# Fitting an antibody to a TonB C-terminal domain

A surface rich in alanine, glycine and proline gives an antibody few large side chains to hold. That is the problem at this site on a TonB C-terminal domain-containing protein, where helices and loops mix small nonpolar groups with scattered polar ones.

Target sequence: MFLTPAGASAQTRVTPEVREWLSALVAKVATAVKVTRPTPGKRRPVVVEVRVVVAADGTLRDVSVERGSGSRRTDESALAAVMAAAPFGPPPKELLARDGTADLSFPMELAHRR

Starting antibody Fv: VH: QVQLQESGPGLVKPSETLSLTCTVSGFSLSRSHWHWVRQAPGKGLEWLGVIVLFGATNYNTPFTSRLTISVDTSKNQFSLKLSSVTAADTAVYYCARTNISGLDHWGQGTLVTVSS VL: EIVLTQSPDFQSVTPKEKVTITCRASQSIYSYLHWYQQKPDQSPKLLIKHASTLESGIPSRFSGSGSGTDFTLTINSLEAEDAATYYCQQALSVEWTFGQGTKLEIK

Predicted complex (target, then binder):
Amino acid sequence: MFLTPAGASAQTRVTPEVREWLSALVAKVATAVKVTRPTPGKRRPVVVEVRVVVAADGTLRDVSVERGSGSRRTDESALAAVMAAAPFGPPPKELLARDGTADLSFPMELAHRR
Amino acid sequence: QVQLQESGPGLVKPSETLSLTCTVSGFSLSRSHWHWVRQAPGKGLEWLGVIVLFGATNYNTPFTSRLTISVDTSKNQFSLKLSSVTAADTAVYYCARTNISGLDHWGQGTLVTVSS
Amino acid sequence: EIVLTQSPDFQSVTPKEKVTITCRASQSIYSYLHWYQQKPDQSPKLLIKHASTLESGIPSRFSGSGSGTDFTLTINSLEAEDAATYYCQQALSVEWTFGQGTKLEIK
């Protein structure tokens, strides 16, 4: 799983609705990585840790690199994949902070720098 | 009011390039995702591709070698080019927007006929 | 490719009846499923987003349900203006696909 609510408060319970929404988000981002970043003949996986902020209506409010891969091109590819995967659909209320957003961090595995 | 309008030639010869433009009014291109969808006469809807933030594109796999979607932000327009057309590319072509979810605004559609 | 299969392909219905249209996905698409209405010679119109959320301005007689692979569009008390073709569409993949359509005619 590319993302976890481990950064969410201890008050957040993993209900079936939360688990399904997170699984759907991870699946959608994973699909976007496969399409937007073809692997040239040699593969060297790298990890970019991204932060996403999703509004109550499911739109992407913000995406940023929390921890880079060491490659600006790879980090930009990770951001582009998240943007292409948006929108994500309304988060369950349990994931929403007081400002009405879900703030999530997760690692993304990419093939290699381009 | 967000409005989308397709424009371009209604007749294209086989092997040539189909070229369409969608003019968007009432909304900035930079704030949404912009799609092309087509519908062959008497058939269902077929998604062609999208252009998203920073000009990135995603194309339906059968079209990846022939399809180009591009933007002109100064004119608030985005465009479709489909190369090497055949009669199978005869369809009504729609441009459409995704802001929150789904294709929430559509152009009126324009019929493009591929014929000699 | 994620294939969406609608049932039925065609249905002739009487006004005020309840109409149910189904959409089955070839793999789980979670709730990334949208419904569209297309009247003859018109552009499609978004009806239901995210399986069950009614788009603004759509009459409350329309509803959607389901998640995973099995989804339903329901029209309670059909009206004559509802004669149209209805499409489901998945947005899980960045390569979007539509169902083949369900045509409703009024008797």

All structures and binding effects here come from computation rather than experiment. H: and L: mark the antibody's heavy and light chains, target residues have no prefix, and numbering is sequential along each chain. Each trial modifies the baseline, the best design so far.

## Trial 1

H:H33V with L:Y30S is predicted to be damaging. Both replacements trade a ring for a smaller side chain, but neither the starting antibody nor this variant has a reliable placement on the target, so contacts cannot explain the result.

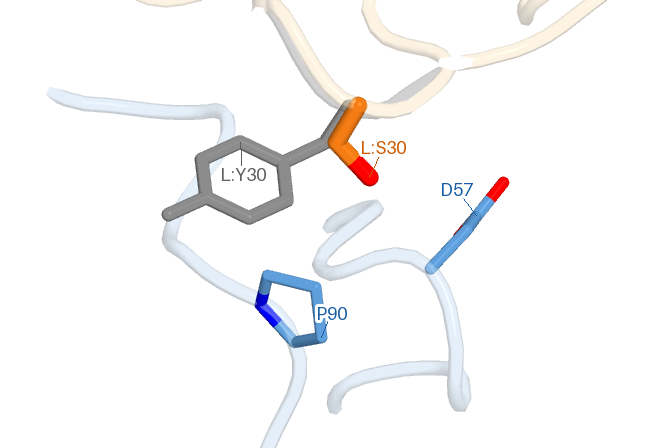
L:Y30S near target D57 and P90, with the old binder laid onto the new pose, the old side chain gray, the new one orange and target residues blue. Dashes in these pictures mark polar contacts in a single prediction; the text follows the consensus of the predictions, so the two can differ.

## Trial 2

Pairing H:H33F with L:Y32F is also predicted to be damaging. Both positions stay aromatic while losing their hydrogen-bonding groups. With the binding mode still uncertain, we cannot tell whether either loss matters.

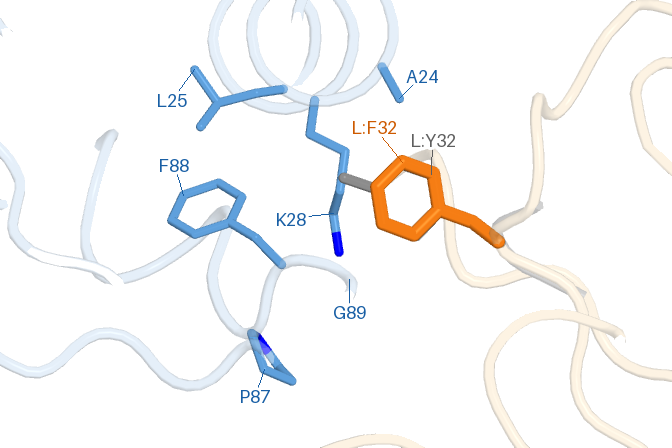
L:Y32F with target A24, K28 and F88.

## Trial 3

For H:F54Y and L:Y30A, the predicted effect is damaging. One adds a hydroxyl and the other cuts a tyrosine back to a methyl group. Again no dependable complex emerges, and the starting antibody remains the baseline.

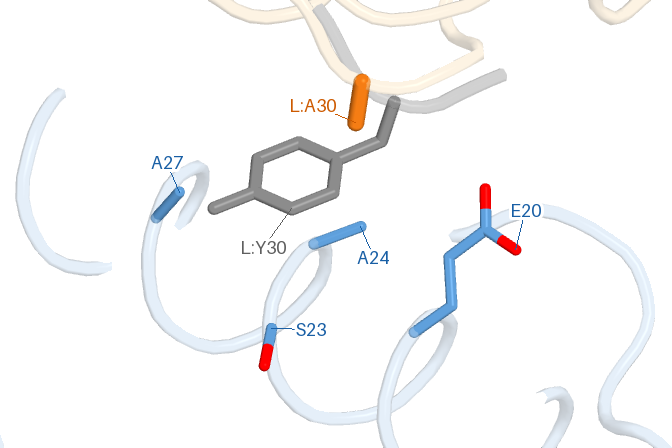
L:Y30A with target E20, S23, A24 and A27.

## Trial 4

H:A56V together with H:I100S is predicted to be strongly advantageous. A credible pose appears, with H:V56 in CDR-H2 grazing A80 and A84, and H:S100 in CDR-H3 brushing D57, T59 and P87. Valine plausibly reaches the helical alanines better, while a small polar serine may suit the aspartate's loop better than isoleucine. Their contributions cannot be separated, and both enter the baseline.

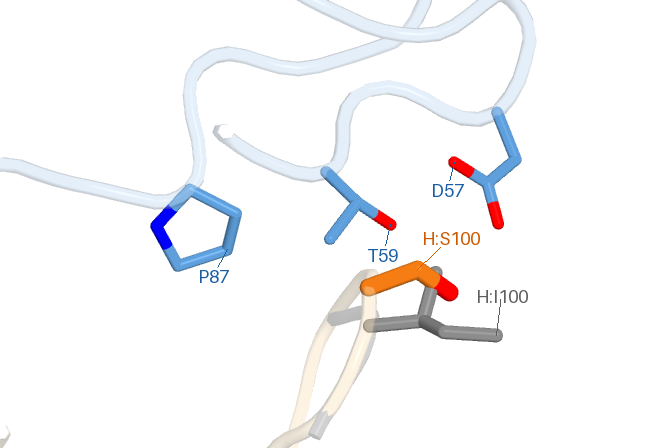
H:I100S with target D57, T59 and P87.

## Trial 5

The combination of L:I29V and L:L92F is predicted to be advantageous. In CDR-L3, L:L92 rests against K28 alone, whereas L:F92 covers both A27 and K28. A flat ring seems well suited to spanning an alanine methyl and the hydrocarbon stem of a lysine. L:Y30 loses its contact with S23. Neither L:I29 nor L:V29 touches the target consistently, though an effect on loop shape is possible. Both replacements are carried forward.

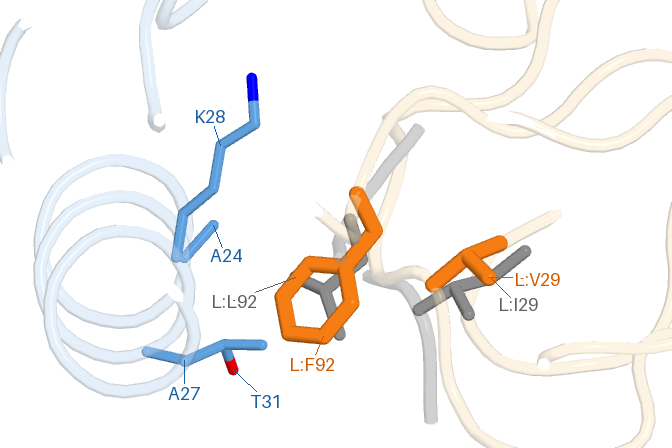
L:L92F and L:I29V with target A24, A27, K28 and T31.

## Trial 6

H:N58Y plus L:Y30L is predicted to be damaging. Where H:N58 only skims A84, tyrosine lies against T36 and A84 and hydrogen-bonds to the A80 backbone. However, L:L30 keeps A24 but loses A27. Elsewhere, contacts form with L79 and M83 while those with A86 and P90 disappear, so gains on the helix may come at the expense of the adjoining loop.

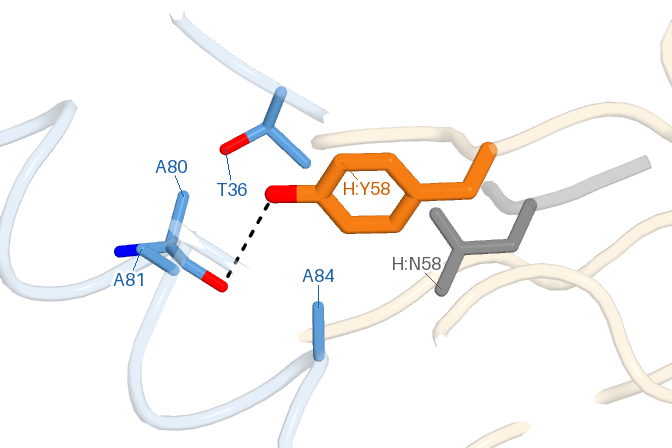
H:N58Y with target T36, A80, A81 and A84.

## Trial 7

Introducing H:V56I and H:N58W is predicted to be damaging. H:I56 keeps valine's contact with A80, H:W58 spreads over V35, T36 and A84, and H:L53 gains M83. Meanwhile L:V94 loses A84, suggesting that the bulky indole competes for surface the light chain already covers.

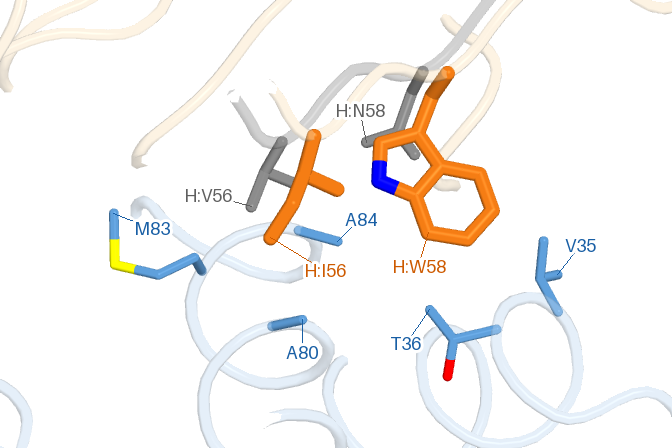
H:V56I and H:N58W with target V35, T36, A80 and A84.

## Trial 8

With H:H33V and H:S101I, the predicted effect is damaging. H:I101 settles against P87, where serine only brushes P87 and P90. But H:H33 rests on A86, and the shorter valine finds no lasting contact. Losing the ring's reach may outweigh the added packing.

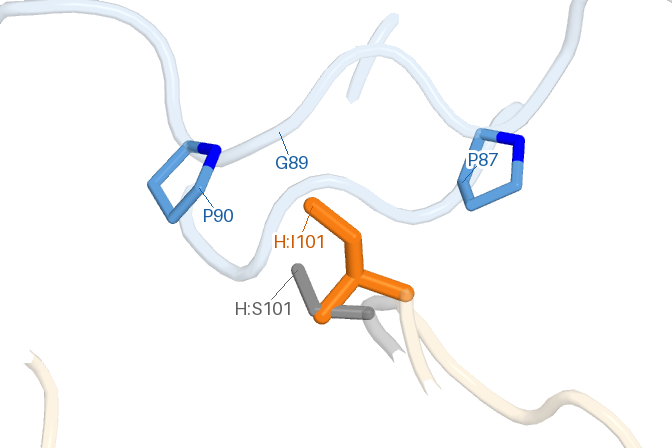
H:S101I with target P87, G89 and P90.

## Trial 9

H:S100P combined with L:F92L is predicted to be damaging. In the baseline, H:S100 sits against D57 and G58 and hydrogen-bonds to the D57 backbone. Proline, which has no donor, keeps only the D57 packing. L:L92 merely skims the helix that phenylalanine covers, and H:V56 loses A80. New contacts, including a hydrogen bond from H:H33 to the A86 backbone, apparently fail to compensate.

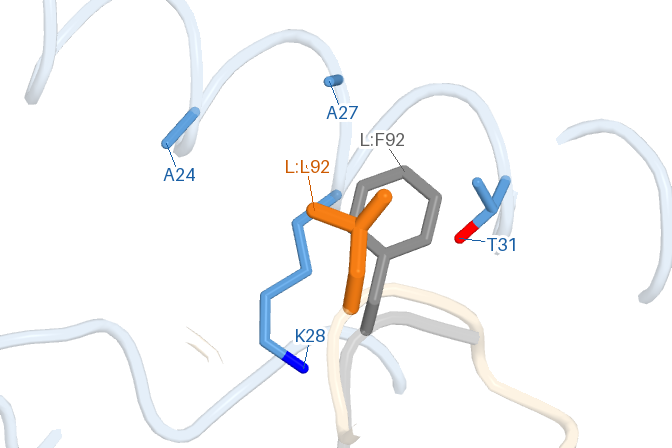
L:F92L with target A24, A27, K28 and T31.

## Trial 10

Together, L:F92W and L:V94F are predicted to be severely damaging. L:W92 adds A24 to the A27 and K28 contacts, while L:F94 keeps A32 but exchanges A84 for T31. Despite gains at M83 and P90, H:V56 loses A80 and L:Y30 loses A27. Enlarging two residues in one loop may push other parts of the antibody out of register.

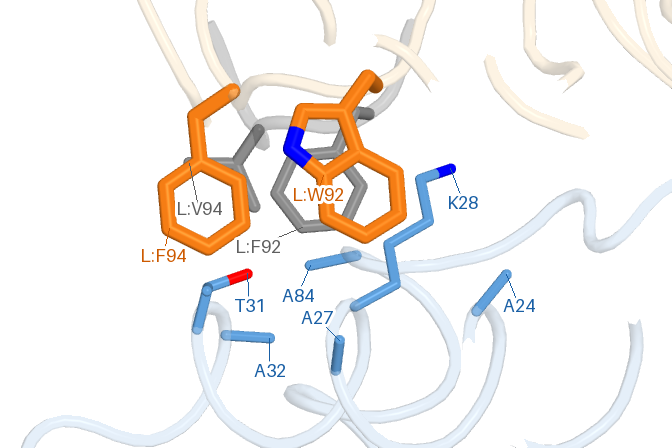
L:F92W and L:V94F with target A27, K28, T31, A32 and A84.

## Trial 11

H:S100L with L:Y32Q is predicted to be severely damaging. The variant has no trustworthy pose. In the baseline, L:Y32 lies against A24, K28 and F88 and hydrogen-bonds to the F88 backbone, bridging helix and loop. Removing that ring along with the serine that bonds to D57 plausibly takes away two anchors at once.

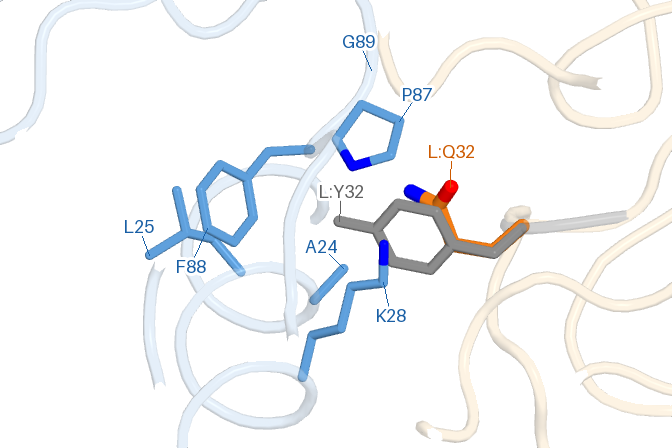
L:Y32Q near target A24, K28 and F88, with the variant laid onto the earlier design's pose.

## Trial 12

The pair H:N58K and L:Y32F is predicted to be tolerated, with no clear change. L:F32 keeps the packing against A24, K28 and F88 without the hydrogen bond, and H:K58 reaches T36 and A84. The ring seems to matter more than its hydroxyl here, although the lysine could be offsetting a loss. Neither replacement is retained.

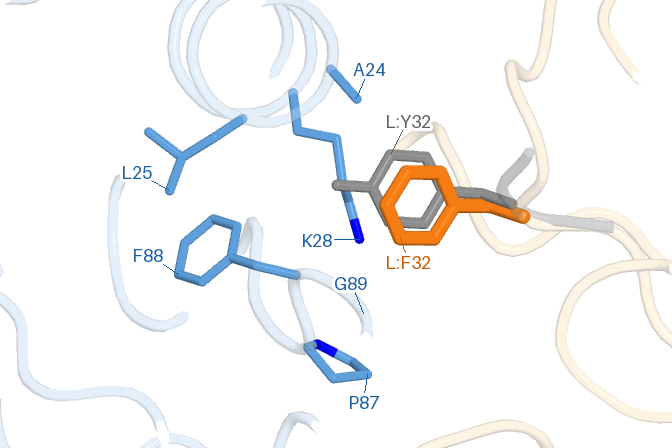
L:Y32F with target A24, K28, P87 and F88.

## Trial 13

For H:T98H and L:Y32H, the predicted effect is damaging. The antibody adopts a different pose: H:H98 loses threonine's contact with P87, and L:H32 leaves A24, K28 and F88 to touch P87 and hydrogen-bond to the D57 backbone. One or both original residues probably help set the orientation.

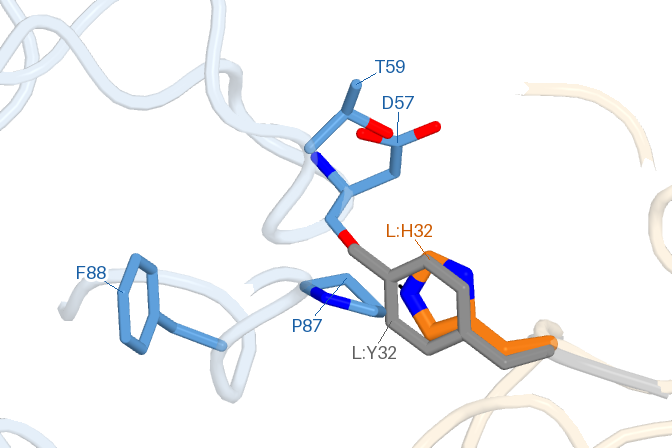
L:Y32H near target D57, T59, P87 and F88, with the old binder laid onto the new pose.

## Trial 14

Combining H:T98M with L:Y32T is predicted to be severely damaging. No reliable placement remains, so only the old contacts guide us. Methionine may be too long for threonine's place beside P87, and L:T32 too short to bridge A24 and F88.

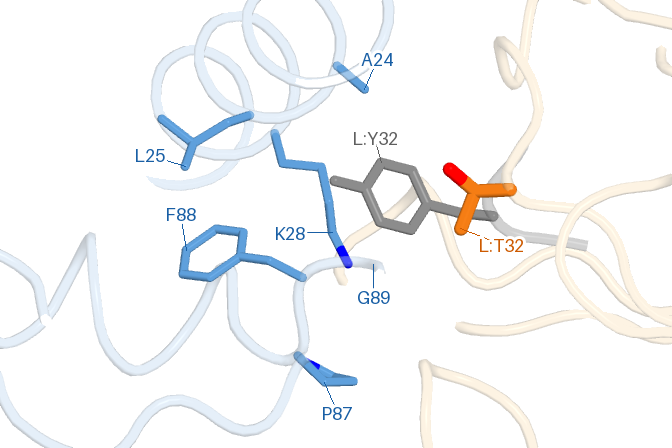
L:Y32T with target A24, K28 and F88.

## Trial 15

H:H33Y with L:S31K is predicted to be advantageous. H:Y33 keeps histidine's contact with A86 and extends to P87, and aromatic faces generally pack well against proline rings. Neither L:S31 nor L:K31 makes a persistent target contact. Tyrosine thus offers the visible explanation, but an indirect contribution from lysine cannot be excluded. Both join the baseline.

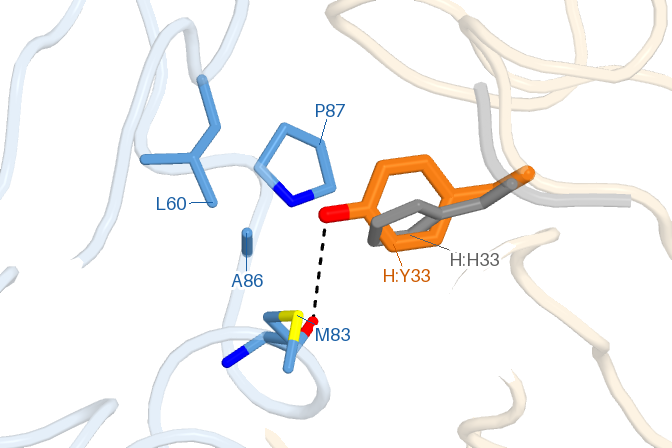
H:H33Y with target L60, M83, A86 and P87.

## Trial 16

H:F54M and H:V56I are predicted to be tolerated, leaving matters essentially unchanged. Flexible H:M54 settles against M83, which phenylalanine only grazes, while H:I56 keeps A80 and trades A84 for M83. This looks like an even exchange of nonpolar contacts, and the baseline stays.

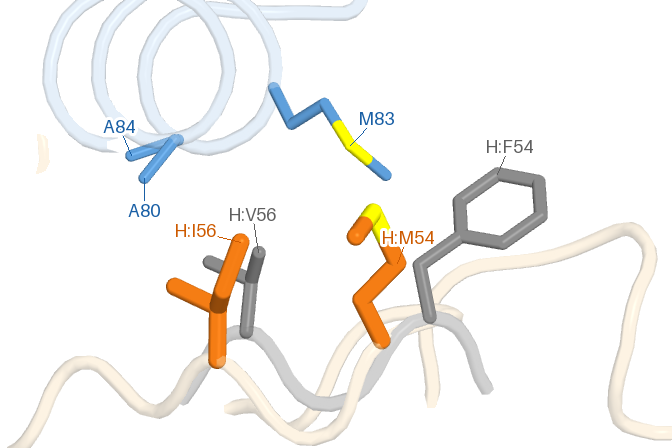
H:V56I and H:F54M with target A80, M83 and A84.

## Trial 17

Making H:S100P alongside L:Y32N is predicted to be damaging. Proline touches D57 and T59 but gives up G58 and the hydrogen bond. L:N32 loses F88 and only brushes A24 and K28. Although L:Y30 regains S23, the result fits a preference for serine's hydroxyl and for a ring between helix and loop.

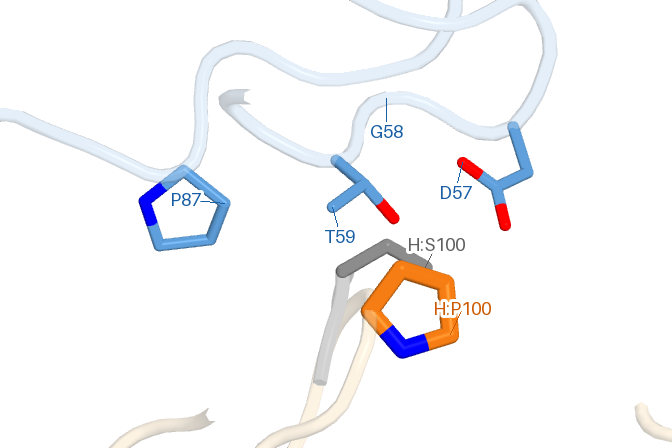
H:S100P with target D57, G58, T59 and P87.

## Trial 18

H:V56Y plus L:F92E is predicted to be severely damaging. H:Y56 retains A80 and A84, but L:E92 scarcely reaches A27 and K28, so an opposite charge near the lysine appears a poor substitute for packing. H:Y33 also loses P87 and L:V94 loses A84, shifts that either replacement could cause.

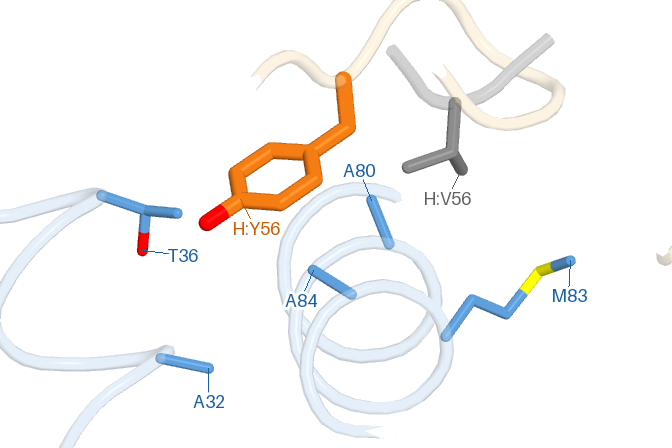
H:V56Y with target A32, T36, A80, M83 and A84.

## What this target wants

The best design comes from trial 15 and carries H:H33Y, H:A56V, H:I100S, L:I29V, L:S31K and L:L92F. It is predicted to be far better than the start, with a confidently modelled interface.

Final sequence: VH: QVQLQESGPGLVKPSETLSLTCTVSGFSLSRSYWHWVRQAPGKGLEWLGVIVLFGVTNYNTPFTSRLTISVDTSKNQFSLKLSSVTAADTAVYYCARTNSSGLDHWGQGTLVTVSS VL: EIVLTQSPDFQSVTPKEKVTITCRASQSVYKYLHWYQQKPDQSPKLLIKHASTLESGIPSRFSGSGSGTDFTLTINSLEAEDAATYYCQQAFSVEWTFGQGTKLEIK

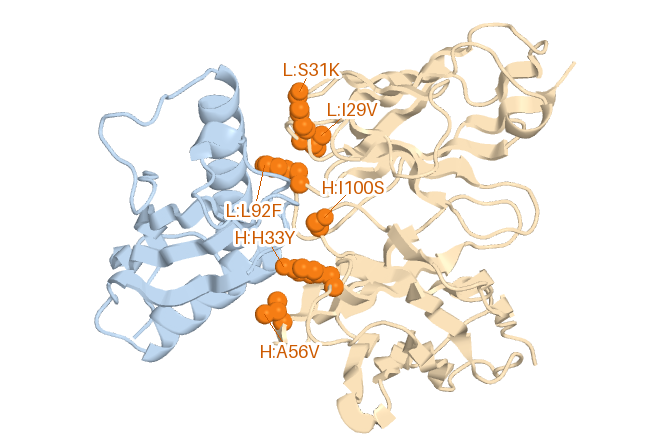
The final complex, with the target pale blue, the binder pale orange and side chains that differ from the start as orange spheres.

On the light chain, the predictions favor aromatic rings along the helix bearing A24, A27 and K28. L:Y30 covers the two alanines, L:F92 covers A27 and K28, and L:Y32 bridges to F88, a role phenylalanine also appears able to fill. The L:A91 backbone hydrogen-bonds to K28, L:H50 lies against G89 and P90, and compact L:V94 fits among A32, V35 and A84.

On the heavy chain, they favor tyrosine at H:33 over A86 and P87, threonine at H:98 beside P87, and a modest aliphatic residue at H:56 against A80 and A84. At H:100, the preference is for a small serine that can hydrogen-bond to the D57 backbone.

Because every trial pairs two replacements, these individual preferences remain inferences. The predictions disfavor smaller polar residues at L:32, glutamate at L:92, proline or leucine at H:100, larger residues at H:98, and bulky rings at H:58 or L:94. They favor added packing chiefly where it preserves the antibody's hold on both the helices and the loops.